# Editing a minibinder against a Roadblock/LAMTOR2 domain protein

The target was a Roadblock/LAMTOR2 domain-containing protein from Streptomyces.

Target sequence: MLAQNPGALVICDFLIGQEDVVVHTVATRERQAINPLAPAIQQQAGLDLEALSAYLKQAGEAGAGKPVVTASGNVAAVRLKLEGKGDAFLVVAVGDRPGAQDSARVSALAKALASQVR

Starting minibinder: MSILDILRKLLEELEKRYGKDITYDLEVIVKGDEEARRTTIEDVSGEEVYKIFKEGAKKYPFVILKIKPKEN

In silico complex, binder last:
């Protein structure tokens, strides 16, 4: 068994259509893999601390594969379904600031990317 | 499934979108005891990105990998 599982964060930039999309993926051996992504979520969605705290709770309570979209509409977090112990989250941010995005589109993108890494 | 498997799948999606000859600008941040070390590497292939991350994950308890496709 050569696999080591340190904490890891992978950040990928995509260009989908004419919009920049940033994907953050984190995996940990511990619970609440979304917590390391809190600063990125806050910045990308333009959330104050109260909204951020509520969002993290909501996203952390949602079942695997069920995206939770920020009120800004441009960020979605989704827990990845893992076999065994550990936790993982994928966060998609469309654009570089909060804006009027179709939340259904962002949710569908997050779900599609999560299914690719299952 | 491991973070390495996730990275492989993300790189495959990038290749589908940009073509197999795509290169990347890469920022690798590894966290040691007291300091983070940052390295920037330009114009690397997807295979090189995977290798760099895999080797970093063996040496350090926390690795951050930022991947930006470089269009010509």
């Amino acid at each position: 068994m050569l696999a080591q599982n340190p904490g890891a964060l992978v950040i990928c930039d995509f260009l989908i259509g004419q919009e920049d999309v940033v994907v953050h993926t984190v995996a940990t051996r511990e619970r609440q893999a979304i917590n390391p992504l809190a600063p990125a979520i806050q910045q990308q969605a333009g959330l104050d601390l109260e909204a951020l705290s509520a969002y993290l709770k909501q996203a952390g309570e949602a079942g695997a594969g069920k995206p939770v979209v920020t009120a800004s509409g441009n960020v979605a977090a989704v827990r990845l379904k893992l076999e065994g112990k550990g936790d993982a989250f994928l966060v998609v941010a469309v654009g570089d600031r909060p804006g009027a995005q179709d939340s259904a589109r962002v949710s569908a993108l997050a779900k599609a990317l999560a299914s690719q890494v299952r | 499934m491991s973070i390495l498997d996730i990275l492989r799948k993300l790189l495959e999606e990038l290749e589908k979108r940009y073509g197999k000859d795509i290169t990347y600008d890469l920022e690798v941040i590894v966290k040691g005891d007291e300091e983070a070390r940052r390295t920037t590497i330009e114009d690397v292939s997807g295979e090189e990105v995977y290798k760099i991350f895999k080797e970093g994950a063996k040496k350090y308890p926390f690795v951050i990998l930022k991947i930006k496709p470089k269009e010509n």

Every structure and outcome here was computed from predicted models of the interface, and none was measured.

## Candidate 1: L10F, A57G and P61N

The binder's L10, in its first helix, rested against target C12. A57, in the second helix, grazed target P6, and the loop residue P61 made a backbone hydrogen bond with target G7.

With all three edited, the modelled interface deteriorated sharply. No reliable bound arrangement emerged. Phenylalanine may have been too bulky, or glycine and the loss of proline may have loosened the fold.

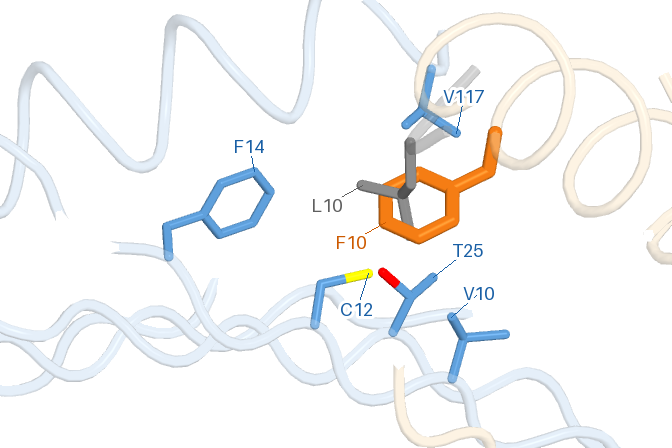
L10F near target V10, C12, F14, T25 and V117, with the old side chain gray, the new one orange and target residues blue. Throughout, dashed lines are the polar contacts of just the one model drawn; the text goes by what most predictions agree on, which may be fewer bonds.

## Candidate 2: F62W

F62, on the binder's third strand, lay against target G7, A8 and L9.

Tryptophan improved the modelled interface, and this candidate became the running best. W62 kept G7 and A8, gave up L9, and reached target P6, V26, T28 and P36. Its larger ring probably covered more of this mostly nonpolar patch.

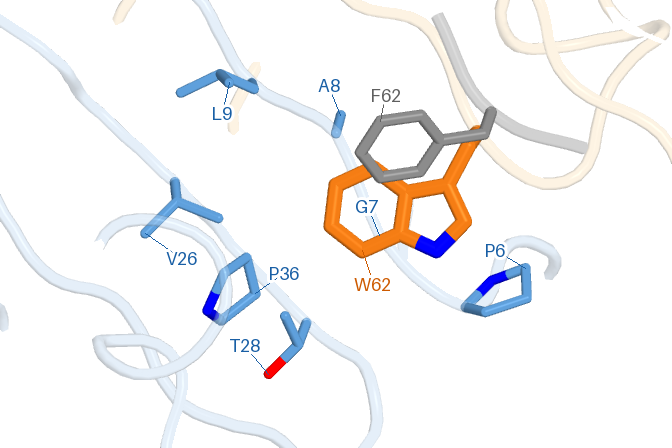
F62W with target P6, G7, A8, L9, V26, T28 and P36.

## Candidate 3: K9N, F53H and V63S

The binder's K9 leaned on target V117, F53 in the second helix covered target A8 and V10, and V63 paired its backbone with target L9.

A large deterioration followed, and the model could not place the binder with confidence. All three edits removed nonpolar surface, and serine also favors strands less than valine does. Any of these changes could have contributed.

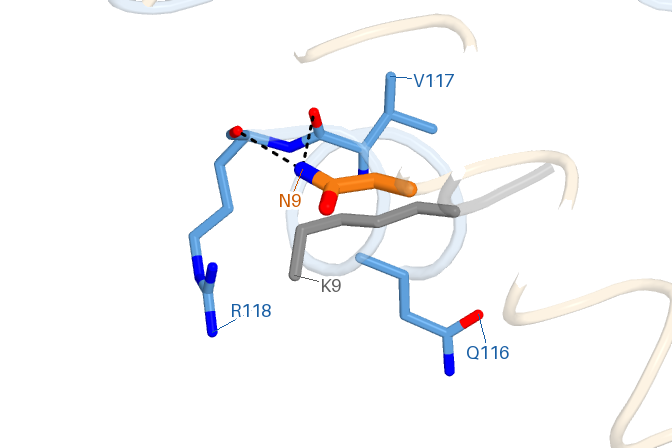
K9N beside target Q116, V117 and R118.

## Candidate 4: L14A and K66R

L14, in the binder's first helix, met target F14, while K66, on the third strand, lay across target I11.

The modelled interface was essentially unchanged, so the running best stood. R66 kept I11 and added a salt bridge to target D13, but A14 only skimmed F14. A gain may have offset a loss, or both effects may have been small.

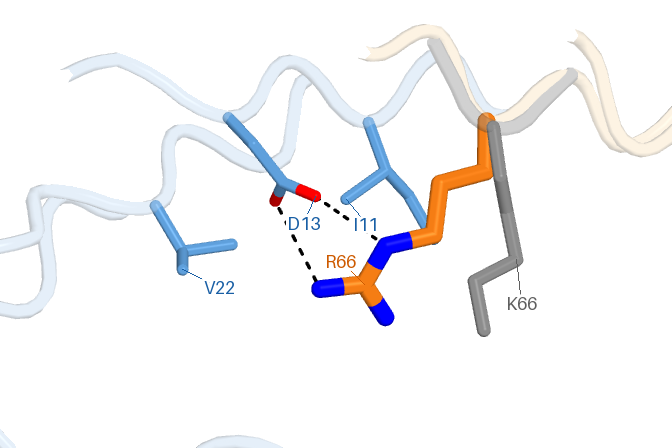
K66R with target I11, D13 and V22.

## Candidate 5: R17L, A57L and P61L

The binder's R17 hydrogen-bonded to the backbone of target L15. A57 had no consistent partner, and P61 touched target P6 and bonded to the G7 backbone.

Three leucines left the modelled interface about where it was, and none was kept. L17 traded the hydrogen bond for contact with target F14, L57 brushed target A8, and L61 retained the G7 bond. New nonpolar contact may have made up for what was lost.

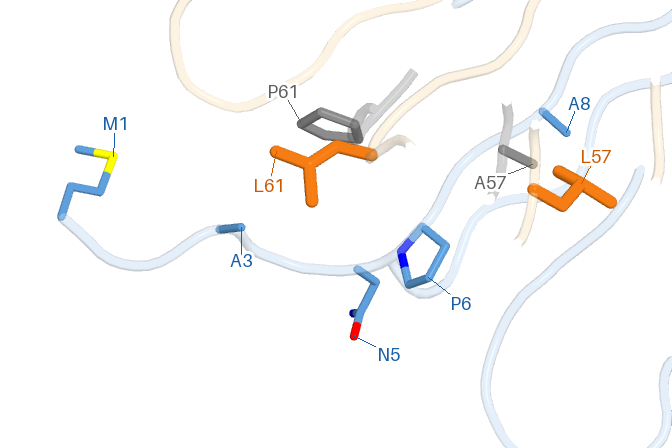
P61L and A57L near target M1, A3, N5, P6 and A8.

## Candidate 6: D5N, A57L and K66R

Neither D5 nor A57 of the binder had a lasting target contact, and K66 rested on target I11.

The modelled interface improved, and all three edits entered the running best. R66 again bridged to target D13, and the L57 backbone hydrogen-bonded to target N5. The binder's own N5 stayed out of contact, while P61 lost its bond to target G7 and W62 left target P36.

Arginine plausibly suited its site, with a nonpolar stem for I11 and a charged tip for D13. Yet K66R and A57L had each appeared in a candidate that made no headway, so the credit belonged to the combination.

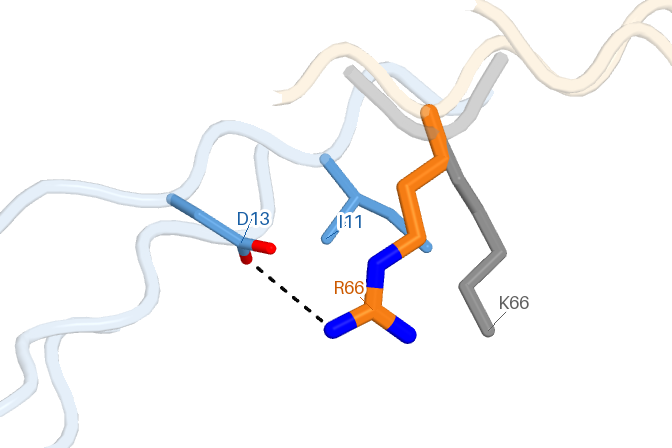
K66R with target I11 and D13.

## Candidate 7: P61L

In the running best, the binder's P61 touched target P6 and made a backbone hydrogen bond to target N5.

Leucine made no appreciable difference to the modelled interface and was not adopted. L61 lightly brushed the target from A3 to G7, and binder L57 lost its bond to target N5. These loop contacts seemed to count for little.

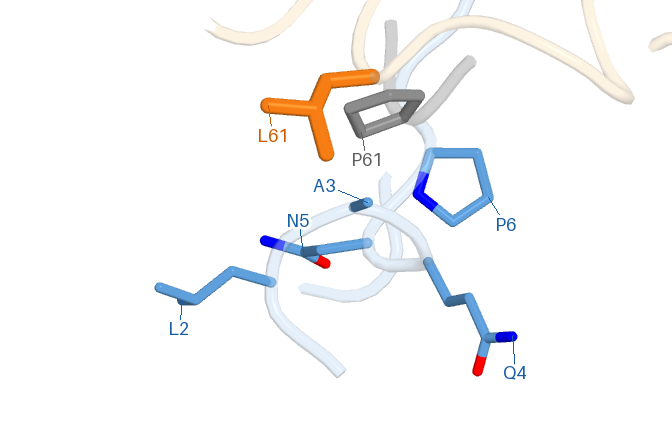
P61L beside target L2, A3, Q4, N5 and P6.

## Candidate 8: I6L and F53I

The binder's I6 sat against target T25 and V117, and F53 against target A8 and V10.

Although both edits stayed hydrophobic, the modelled interface deteriorated badly. L6 kept its partners, but I53 hardly reached A8 and V10. Binder L10 also left target C12 and V117, and Y18 lost its hydrogen bond to target L15. Removing the ring may have left a gap, or leucine's different branching may have shifted the first helix.

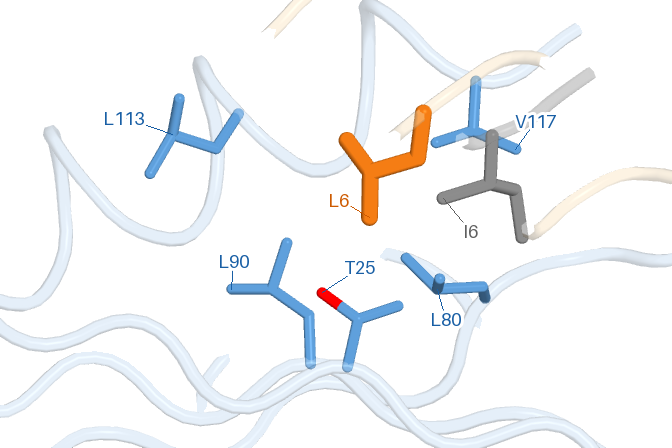
I6L among target T25, L80, L90, L113 and V117.

## Candidate 9: L65M and I67Y

Both positions belonged to the binder strand that paired with the target. L65 made backbone bonds to target L9 and I11, and I67 bonded to target I11 and D13 while touching C12.

The modelled interface deteriorated. The backbone bonds survived, M65 added contact with target V10, and Y67 added I11, but binder L10 lost target C12. The longer side chains may have crowded the helix away from the strand.

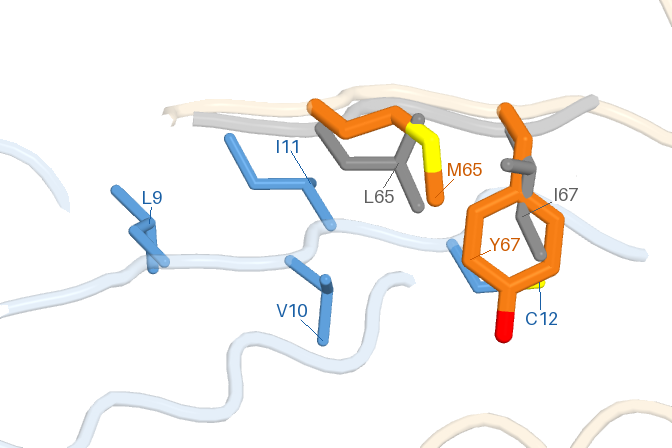
I67Y and L65M along target L9, V10, I11 and C12.

## Candidate 10: G56S and I64T

G56, in the binder's second helix, had no regular target partner, and I64, on the pairing strand, rested on target L9.

This pair improved the modelled interface and was carried into the running best. T64 still touched L9, and S56 stayed clear of the target. Elsewhere, binder E13 reached target F14, P61 regained its bond to target G7, and W62 returned to target P36, while binder L57 and Y60 lost their bonds to target N5.

The edited residues' own contacts did not explain the gain. Replacing glycine may have steadied the helix, while threonine preserved the branching that strands favor.

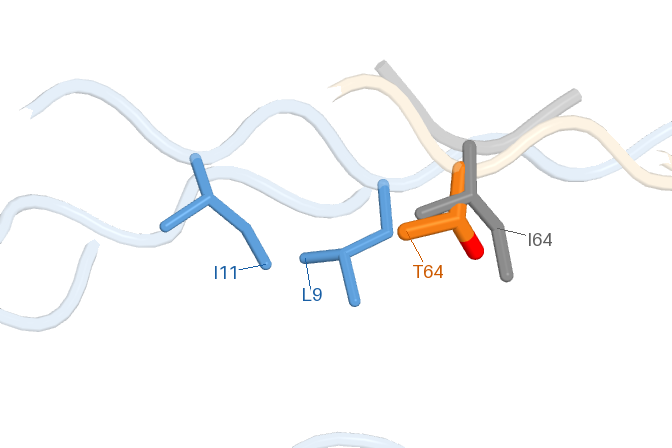
I64T with target L9 and I11.

## Candidate 11: R17L, Y24F and P61L

The binder's R17 bonded to the backbone of target L15 and touched I16. Y24, on the first strand, had no stable target contact, and P61 bonded to target G7.

Together these edits made the modelled interface deteriorate. L17 turned to target F14, L61 touched target P6, and F24 remained out of contact. Losing both hydrogen bonds may have mattered, since the G7 bond had survived when candidate 5 carried the same two leucines without harm.

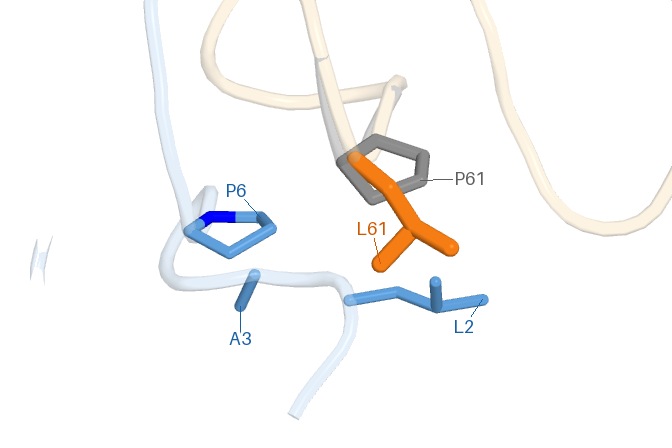
P61L near target L2, A3 and P6.

## Candidate 12: K16E, Y18W and E71D

In the binder's first helix, K16 grazed target Q116 and Y18 hydrogen-bonded to the backbone of target L15. Near the chain's end, E71 brushed that same L15.

The deterioration in the modelled interface was steep. W18 met target I16 but lacked the hydrogen bond, and E16 and D71 had no steady partners. Binder K9 and L10 also lost target V117. The missing tyrosine hydroxyl or the reversed charge at position 16 may have unsettled the helix.

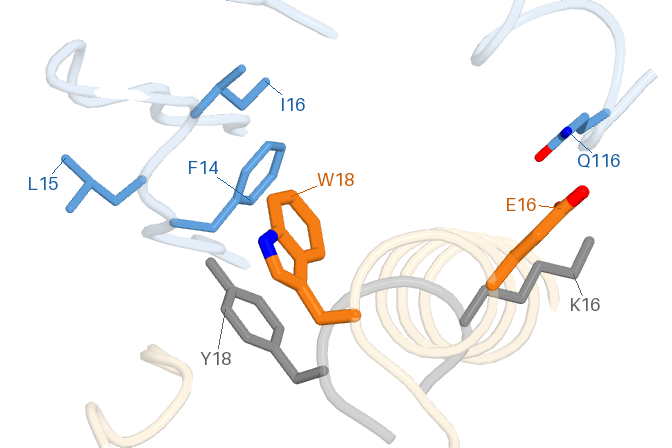
Y18W and K16E with target F14, L15, I16 and Q116.

## Candidate 13: S2I and I6V

At the start of the binder's first helix, S2 made no persistent contact, and I6 lay against target T25 and V117.

The modelled interface held level, leaving the running best in place. I2 reached target L82, V117 and R118, and V6 kept both partners. Binder L10 lost V117, however, and E13 lost target Q116, so contact may simply have moved along the helix.

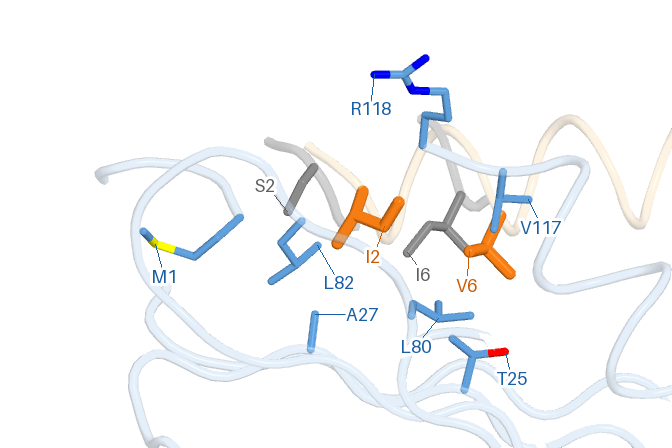
S2I and I6V with target M1, T25, A27, L80, L82, V117 and R118.

## Candidate 14: V63L and P69E

The binder's V63 made backbone bonds to target G7 and L9. At the far end of the strand, P69 rested on target D13.

Here the modelled interface deteriorated severely. L63 kept its bonds, but E69 only skirted target D13 and F14, and the first helix lost contacts with target C12, F14 and L15. Glutamate may have been repelled by D13, and leucine may have fitted the strand less well than valine.

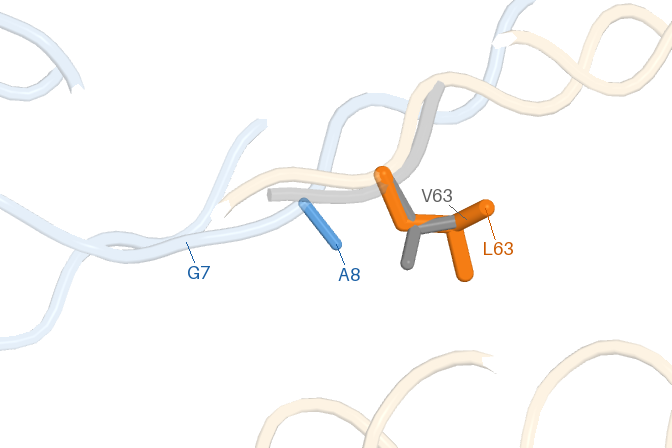
V63L beside target G7 and A8.

## Candidate 15: L14A

The binder's L14 lay against the ring of target F14.

Trimming it to alanine neither improved nor harmed the modelled interface, and the edit was not kept. A14 scarcely reached F14, but binder R17 and Y18 now touched that ring, perhaps compensating. R17 lost its bond to target L15 in the rearrangement.

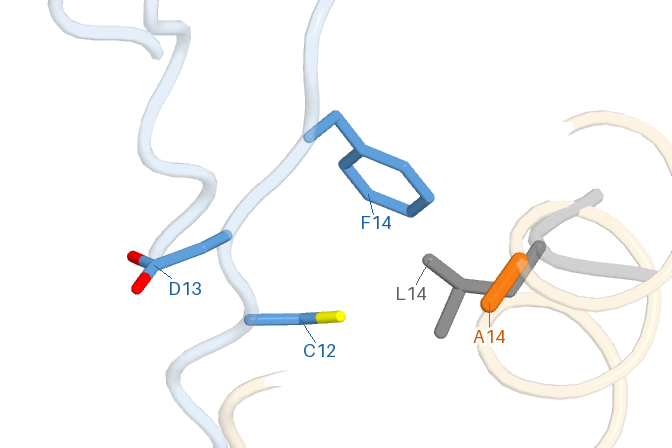
L14A with target C12, D13 and F14.

## Candidate 16: L14A and Y24F

These edits replaced the binder's L14, which touched target F14, and Y24, which had no steady partner.

No real change appeared in the modelled interface, and the running best stayed. F24 remained out of contact, and A14 only grazed target F14, which binder L10 now reached in place of target C12. Again, a neighbor seemed able to cover for the missing leucine.

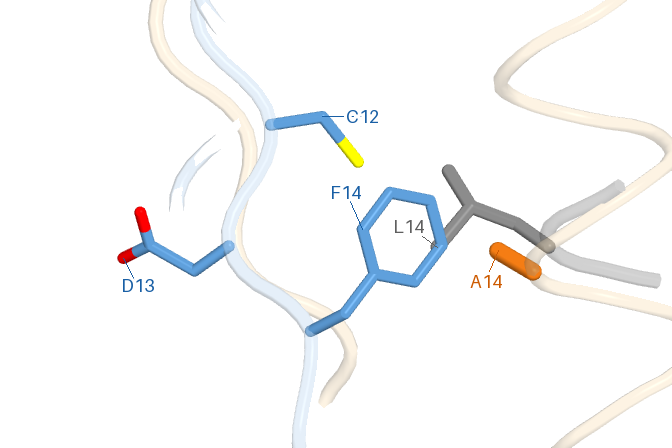
L14A near target C12, D13 and F14.

## Candidate 17: E13D, K68N and E71S

The binder's E13 spanned target F14 and Q116. K68 lightly touched target D13, and E71 brushed target L15.

Shortening all three led the modelled interface to deteriorate. Binder D13 lost F14 and only grazed Q116, N68 stayed marginal, and S71 had no regular contact. Aspartate may have been too short, and asparagine removed a positive charge near target D13.

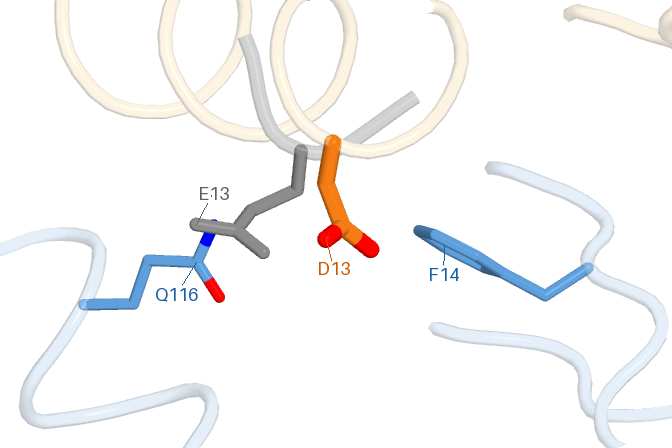
E13D with target F14 and Q116.

## Candidate 18: K68Y

K68, late in the binder's pairing strand, made only glancing contact with target D13.

With tyrosine there, the modelled interface deteriorated. Y68 grazed D13 just as lightly, so the contacts offered no explanation. Lysine's charge may have attracted the aspartate from a distance, which would also fit the result of candidate 17.

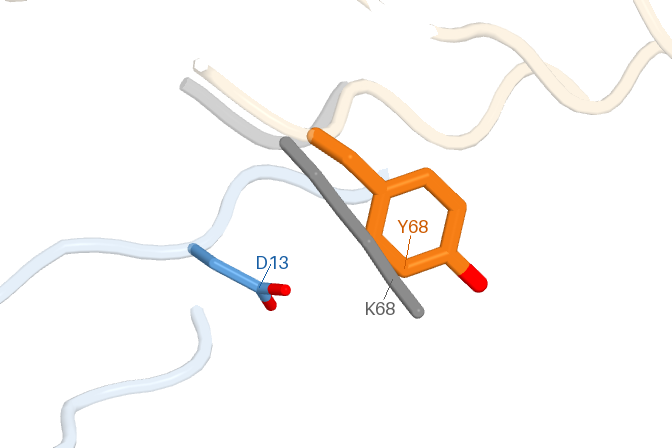
K68Y beside target D13.

## The best design

Candidate 10 was the best overall, carrying D5N, G56S, A57L, F62W, I64T and K66R. Its modelled interface was confidently predicted and greatly improved over the start.

Final sequence: MSILNILRKLLEELEKRYGKDITYDLEVIVKGDEEARRTTIEDVSGEEVYKIFKESLKKYPWVTLRIKPKEN

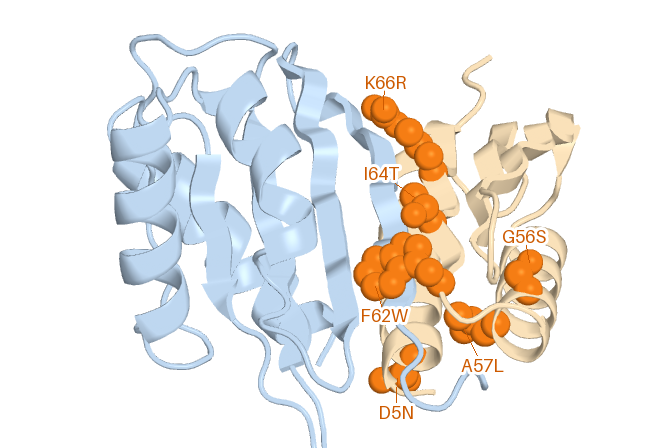
The final complex, with the target pale blue, the binder pale orange and side chains that differ from the start as orange spheres.

## What this target wants from a binder

The predictions favored a binder strand, positions 63 to 67, paired backbone to backbone with target G7, L9, I11 and D13. V63, L65 and I67 were best retained, and threonine served at 64. Tryptophan at binder position 62, reaching target V26, T28 and P36, was the only edit shown to help on its own.

Near target D13, the models favored positive charge, with R66 forming a salt bridge and K68 close by. Replacing K68 with tyrosine hurt, and a candidate with glutamate at 69 did much worse.

The rest of the predicted interface relied on closely fitted nonpolar side chains: binder I3 and F53 over target A8 and V10, I6 against target T25 and V117, and L10 against target C12 and V117. Further along the helix, binder E13 reached target F14 and Q116, while R17 and Y18 hydrogen-bonded to the backbone of target L15. Binder positions 14 and 61 were more forgiving.

The predictions argued against losing F53 or Y18, shortening E13, or adding bulk at binder positions 10, 63, 65 and 67, though each of those warnings came from edits made in combination.